User: Which surface does this minibinder cover on its target, a non-specific lipid-transfer protein from Acalypheae?

Target: MRHLAGLLTILMLILGSAAGDPLPPCTVIVNQLNPCVPFLTRNVATPSQTCCGGVRYLANYSSSKGDRISICQCIEGSQSMFPLIDFSLISNLPASCSVPITLPKITPTFDCSTV

Starting binder: SRRLRIMMELYGMLERNYERVQEELAAKRAELAANPGGSNAAALAKSISEDEAYLKAMIPFFDKMEEMMEEEMRAQS

In silico complex, binder last:
């Protein structure tokens, strides 16, 4: 009993440590791409250094399928709130920023469960 | 409405970011003006240009968001 309780406690600490930081609210997630607006509105050909910093922030959550789905849904759900944005350009950001993640080509009907 | 509250929260976060970029741009311009031949001048000039593009792109973006928030308020009255 005492050995099992100690092992369970250690396992819970390990699982908690491995879970990483909780995903922030959607407004915070979407705001990470705010510096990318000149690129996403086609006003500049390449994303700024600050824009790429936002992409790297999102990359910290890329290992969890649940987090990838949640980020996708936040971006997809924001389409009607962000006028002038070409959401199809979001998928170009990782390569343009040399960040080794994939972001979806957001369309009105994109299925976030596939990320 | 939930949509309007989310739009207003996001708008406020974007305004704070816009103001921060204005402050940083002013500091970068002052730094470049103080040492235009410095080893960091090319990087500063690039960063200044990026900040200017950001501030310019955000003006019509804010204008459109204000219109959308006004429409949302009317739809709920």
């Amino acid at each position: 009993m005492r050995h099992l309780a100690g092992l369970l406690t250690i396992l819970m600490l390990i699982l908690g440590s491995a879970a990483g930081d909780p995903l922030p609210p959607c407004t915070v997630i979407v705001n990470q791409l705010n510096p990318c607006v000149p690129f996403l509105t086609r006003n500049v050909a390449t994303p700024s250094q600050t824009c790429c910093g936002g992409v790297r922030y999102l990359a910290n959550y890329s290992s969890s399928k649940g987090d990838r789905i949640s980020i996708c849904q936040c971006i997809e759900g924001s389409q009607s709130m962000f006028p002038l944005i070409d959401f199809s350009l979001i998928s170009n950001l990782p390569a343009s920023c040399s960040v080794p993640i994939t972001l979806p080509k957001i369309t009105p009907t994109f299925d976030c469960s596939t990320v | 409405s939930r949509r309007l509250r989310i739009m207003m929260e996001l708008y406020g976060m974007l305004e704070r970011n816009y103001e921060r970029v204005q402050e940083e741009l002013a500091a970068k311009r002052a730094e470049l003006a103080a040492n235009p031949g410095g080893s960091n001048a090319a990087a500063l000039a690039k960063s200044i240009s990026e900040d200017e593009a950001y501030l310019k792109a955000m003006i019509p973006f804010f204008d459109k968001m204000e219109e959308m928030m006004e429409e949302e308020m009317r739809a709920q009255s």

Advisor: Its two helices cover target residues from Thr27 to Gln49, including the polar Asn31 and Asn34, and a largely hydrophobic patch from Ser80 to Ile85. All structures and binding effects here are computed, not measured. Each round modifies the best binder so far, called the reference.

User: In binder helix 1, Met7 touches target Met81, and Met13 touches target Thr27, Val28 and Asn31. Does changing methionine 7 to isoleucine and methionine 13 to serine gain binding?

Advisor: No, predicted binding falls. Ile7 still meets target Met81, but Ser13 only hydrogen-bonds to target Asn31, which loses its bond to binder Asn17. Serine probably covers too little surface.

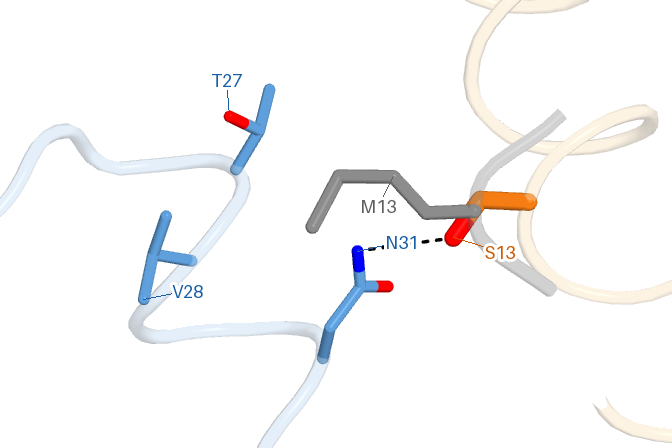
Methionine 13 to serine beside Thr27, Val28 and Asn31, with the old side chain gray, the new orange and target residues blue. Here and below, any dashes link polar atoms that lie close in one sampled model; the description keeps to bonds found in a majority of the models.

User: Binder Leu10 rests on target Phe82, while Glu50, in helix 2, touches target Ser48 and bonds to the Gln49 backbone. True or false: leucine 10 to glutamate with glutamate 50 to leucine boosts affinity.

Advisor: False; predicted affinity drops sharply, and no reliable binding arrangement emerges. Burying a charge at position 10 is a plausible cause, though either replacement could contribute.

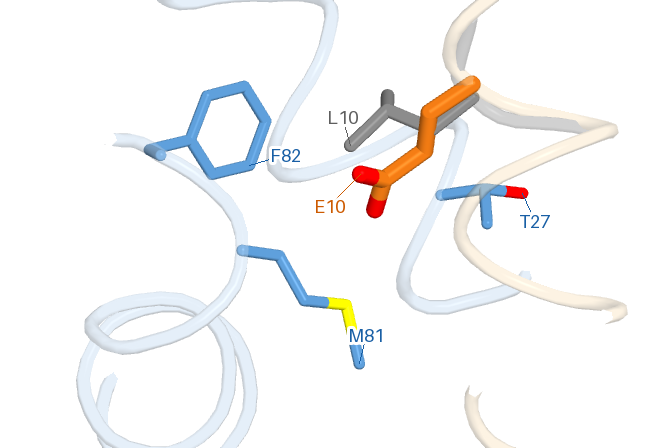
Leucine 10 to glutamate, overlaid on the reference pose, near target Thr27, Met81 and Phe82.

User: Binder Ile6 leans on target Met81. Good or bad for binding: isoleucine 6 to glutamine, again with methionine 13 to serine?

Advisor: Bad, by prediction. Gln6 only grazes target Met81, and Ser13 again bonds to target Asn31 in place of binder Asn17. Binder Tyr54 also stops packing against target Asn34. Reduced nonpolar contact may explain the loss.

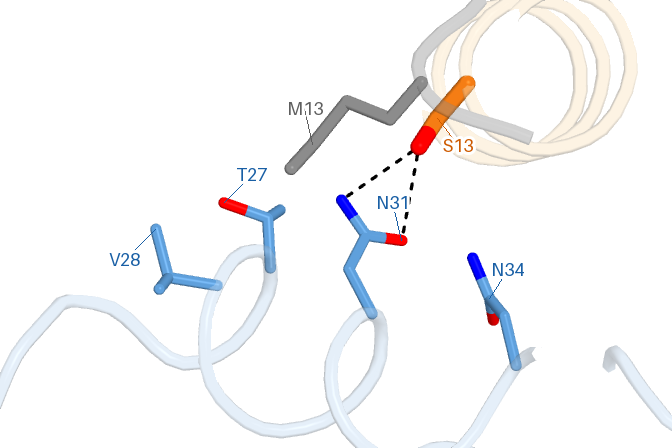
Methionine 13 to serine near target Thr27, Val28, Asn31 and Asn34.

User: In helix 2, Ala53 skims target Pro38 and Val44, and Ala57 touches that proline. Do alanine 53 to methionine and alanine 57 to methionine gain binding?

Advisor: No, the predicted effect is neutral, so neither is kept. Both contact target Pro38, with Met53 reaching target Val44 and Met57 target Asn43. Binder Glu50 loses its hydrogen bond, perhaps offsetting the added packing.

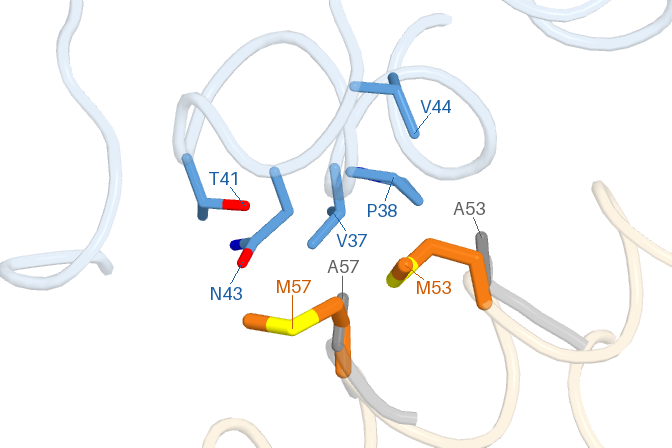
Alanines 53 and 57 to methionine near target Pro38, Asn43 and Val44.

User: Phe61, in helix 2, sits against target Phe82 and Ile85. True or false: phenylalanine 61 to arginine raises affinity.

Advisor: False; expected affinity falls steeply, and the binder's placement becomes uncertain. These hydrophobic neighbors probably cannot compensate for stripping water from a charged group.

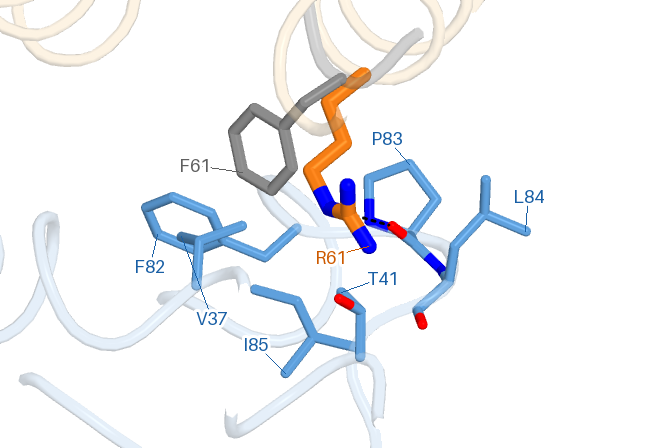
Phenylalanine 61 to arginine near target Val37, Phe82 and Ile85.

User: Is methionine 13 to lysine with glutamate 50 to arginine good or bad, given the old contacts around target Val28 and Ser48, respectively?

Advisor: Very bad in the prediction, which yields no dependable complex. Lysine adds charge at a packing site and arginine reverses a charge, but their effects cannot be separated.

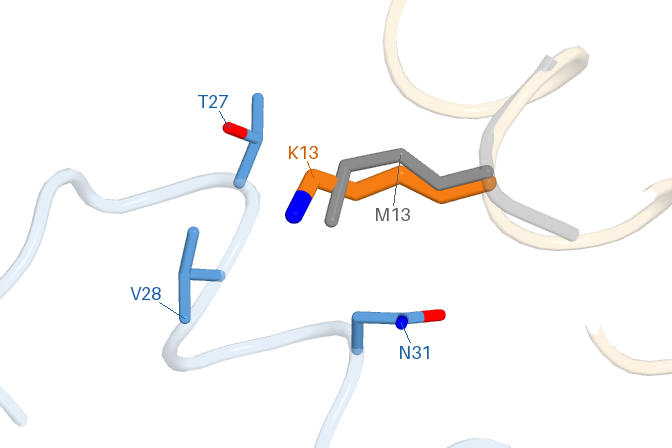
Methionine 13 to lysine, overlaid on the reference pose, near target Thr27, Val28 and Asn31.

User: Binder Glu50 reaches target Ser48 and Gln49, while Met65, also in helix 2, brushes target Met81. Is glutamate 50 to aspartate with methionine 65 to alanine a gain?

Advisor: No, modelled binding weakens. Asp50 keeps target Ser48 but misses the backbone bond, and Ala65 has no lasting contact. Binder Ile6 leaves target Met81, although binder Leu10 and Tyr11 gain contacts. The shorter side chains may lack reach.

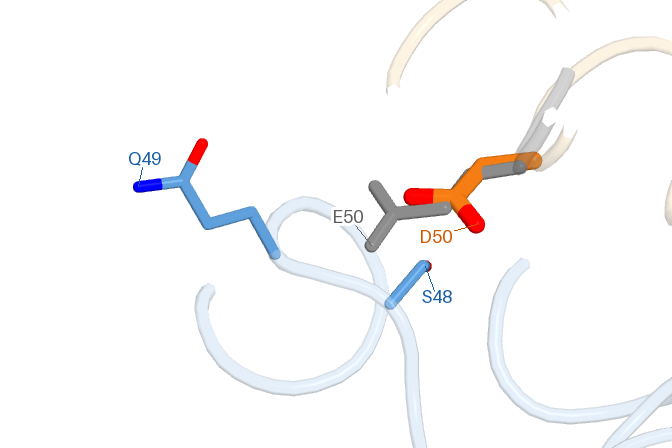
Glutamate 50 to aspartate near target Ser48 and Gln49.

User: Leu14, in helix 1, touches target Asn34, and Phe61 meets target Phe82 and Ile85. True or false: leucine 14 to valine with phenylalanine 61 to leucine improves affinity.

Advisor: True, predicted affinity rises, making this the reference. Val14 retains target Asn34, and Leu61 meets target Val37 and Phe82. Binder Leu10 gains target Thr27, and binder Met65 gains target Phe82. Together, the smaller hydrophobic residues may let the helices settle better.

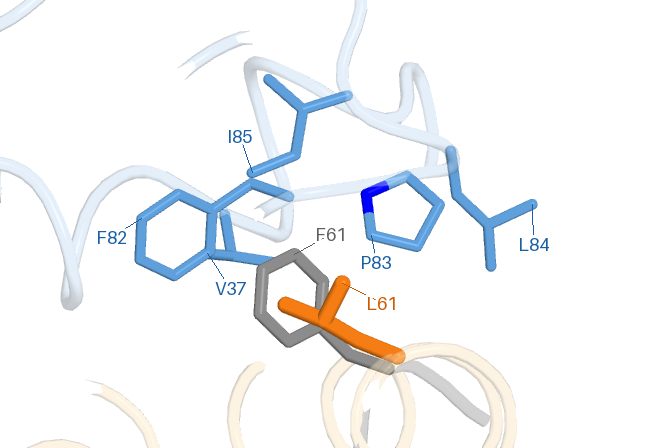
Phenylalanine 61 to leucine near target Val37, Phe82 and Ile85.

User: Glu9, in helix 1, lies against target Thr27, and Met58, in helix 2, against target Val37. Good or bad: glutamate 9 to threonine with methionine 58 to glutamine?

Advisor: Good, as computed, and both enter the reference. Thr9 keeps the Thr27 contact, while Gln58 trades its packing for a hydrogen bond to target Asn34. Amides can both donate and accept such bonds, so the pairing may help, though threonine could share the credit.

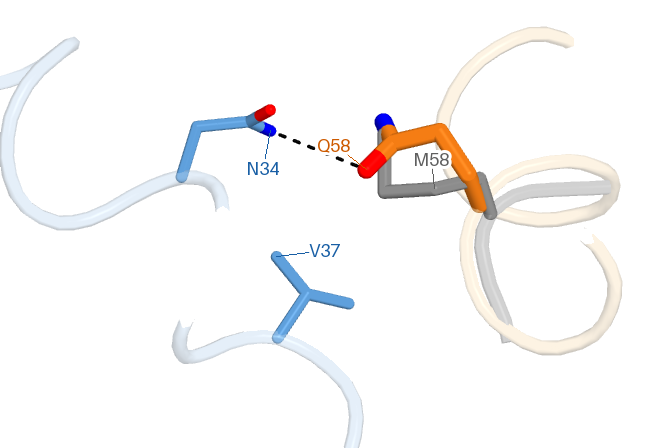
Methionine 58 to glutamine near target Asn34 and Val37.

User: Tyr54, in helix 2, covers target Asn34, Pro35 and Pro38 and hydrogen-bonds to that asparagine. Does tyrosine 54 to phenylalanine gain binding?

Advisor: No, predicted binding is about level, so tyrosine stays. Phe54 keeps the packing without the bond, suggesting that the ring matters more than the hydroxyl.

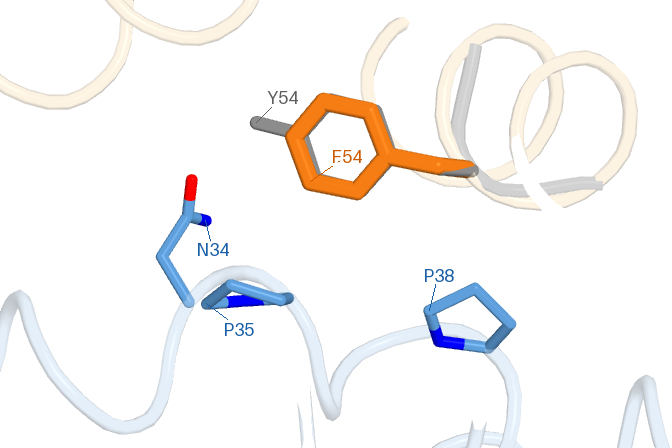
Tyrosine 54 to phenylalanine near target Asn34, Pro35 and Pro38.

User: Late in helix 2, Met65 now touches target Phe82, and Met68 touches target Met81 and Pro83. True or false: methionine 65 to valine with methionine 68 to histidine boosts affinity.

Advisor: False; computed affinity drops greatly, with no trustworthy pose. Flexible methionines may fit this hydrophobic patch better than short valine or polar histidine.

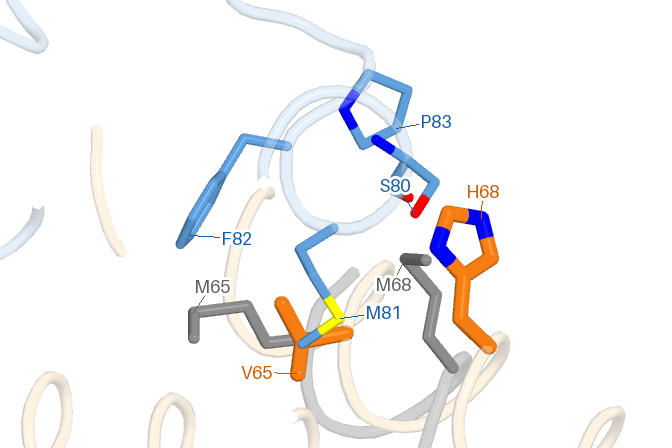
Methionine 65 to valine and methionine 68 to histidine near target Met81, Phe82 and Pro83.

User: Binder Val14 contacts target Asn34. Is valine 14 to phenylalanine good or bad?

Advisor: Good for predicted binding, and it becomes the reference. Phe14 spans target Asn31, Asn34 and Phe82, although binder Leu61 lets go of Phe82. Binder Arg3 also gains target Met81. The ring probably fills space between the target's polar and hydrophobic patches.

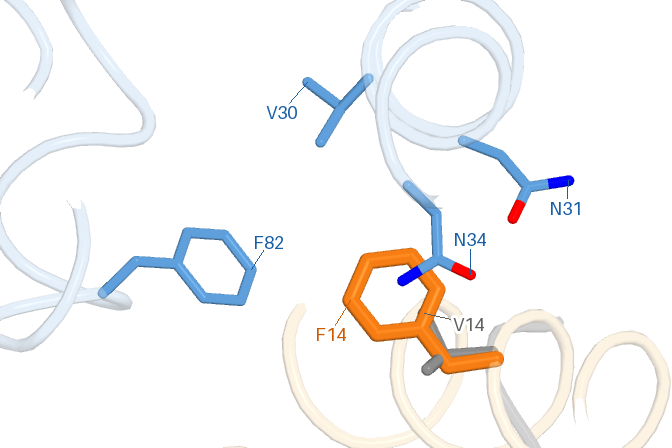
Valine 14 to phenylalanine near target Val30, Asn31, Asn34 and Phe82.

User: Beside that bridging ring, binder Met13 still covers target Thr27, Val28 and Asn31. Would methionine 13 to asparagine with phenylalanine 14 to leucine count as a gain?

Advisor: No, it is predicted to lose binding. Asn13 retains only target Asn31, and Leu14 only target Asn34. Contacts gained elsewhere apparently fail to make up for the reduced coverage.

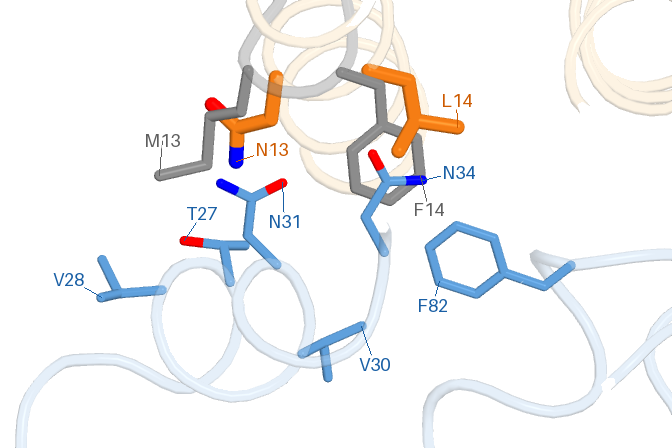
Methionine 13 to asparagine and phenylalanine 14 to leucine near target Thr27, Val28, Asn31, Asn34 and Phe82.

User: Binder Leu10 now nestles against target Thr27, Val30 and Phe82. True or false: leucine 10 to phenylalanine raises affinity.

Advisor: False; expected affinity stays about level, and leucine remains. Phe10 keeps those neighbors and adds target Met81, so the site seems to accept extra bulk without rewarding it.

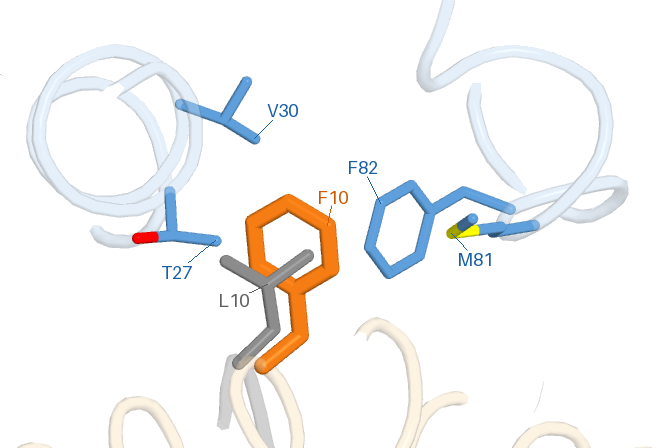
Leucine 10 to phenylalanine near target Thr27, Val30, Met81 and Phe82.

User: Good or bad: phenylalanine 14 to aspartate, where the ring meets target Asn31, Asn34 and Phe82?

Advisor: Very bad, by prediction, and the binder cannot be placed reliably. Aspartate removes the bridge and probably puts charge beside the target's aromatic ring.

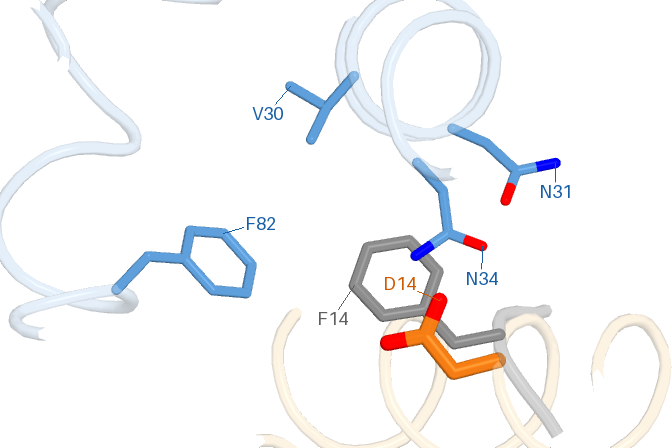
Phenylalanine 14 to aspartate, overlaid on the reference pose, near target Asn31, Asn34 and Phe82.

User: Does leucine 10 to glutamate alone gain binding, at the site touching target Thr27, Val30 and Phe82?

Advisor: No, predicted binding is far weaker. Glu10 lies against target Thr27, Met81 and Phe82, while binder Arg3 loses target Met81 and binder Phe14 loses target Asn31. Since bulkier phenylalanine is tolerated, buried charge is the likely problem.

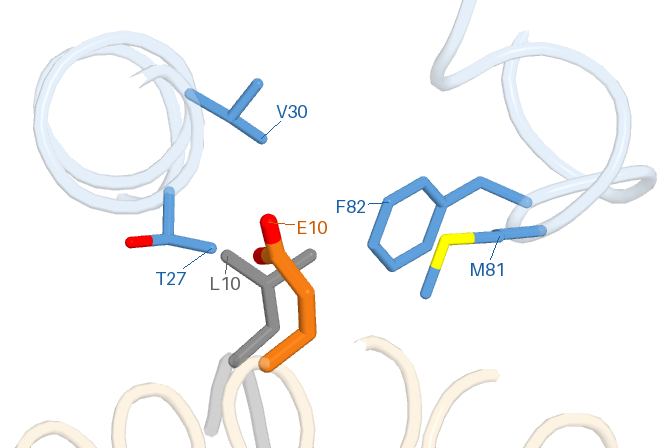
Leucine 10 to glutamate near target Thr27, Val30, Met81 and Phe82.

User: Which design is best overall?

Advisor: It carries glutamate 9 to threonine, leucine 14 to phenylalanine, methionine 58 to glutamine and phenylalanine 61 to leucine. Its interface is confidently modelled, and it is predicted to bind far better than the start.

Final binder: SRRLRIMMTLYGMFERNYERVQEELAAKRAELAANPGGSNAAALAKSISEDEAYLKAQIPLFDKMEEMMEEEMRAQS

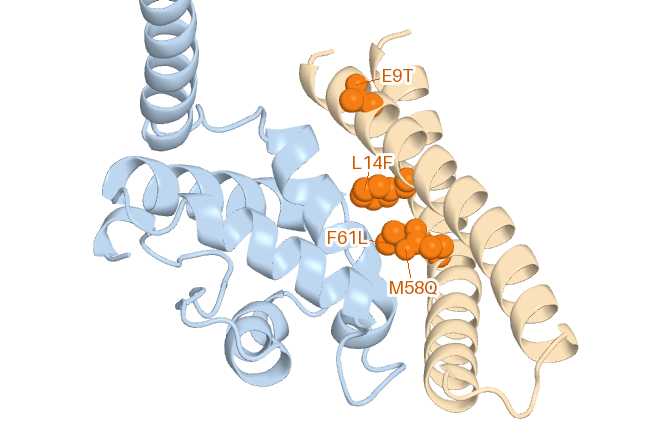
The final complex, with the target pale blue, the binder pale orange and changed side chains as orange spheres.

User: What does this target want from a binder?

Advisor: The predictions favor a hydrophobic center around target Phe82: leucine or phenylalanine at binder position 10, phenylalanine at 14 and leucine nearby at 61. They also favor keeping binder Met13 over target Thr27 and Val28, Met65 and Met68 along target Met81 to Pro83, and Glu50 at the target's Gln49 backbone, although that evidence comes from paired replacements.

Target Asn31 and Asn34 appear suited by amide partners, binder Asn17 and Gln58, while either tyrosine or phenylalanine at 54 covers target Pro35 and Pro38. Extra bulk at 53 and 57 brings no predicted benefit. The predictions argue against shortening the interface methionines at 13, 65 and 68 and, most clearly, against charge at binder positions 10, 14 and 61.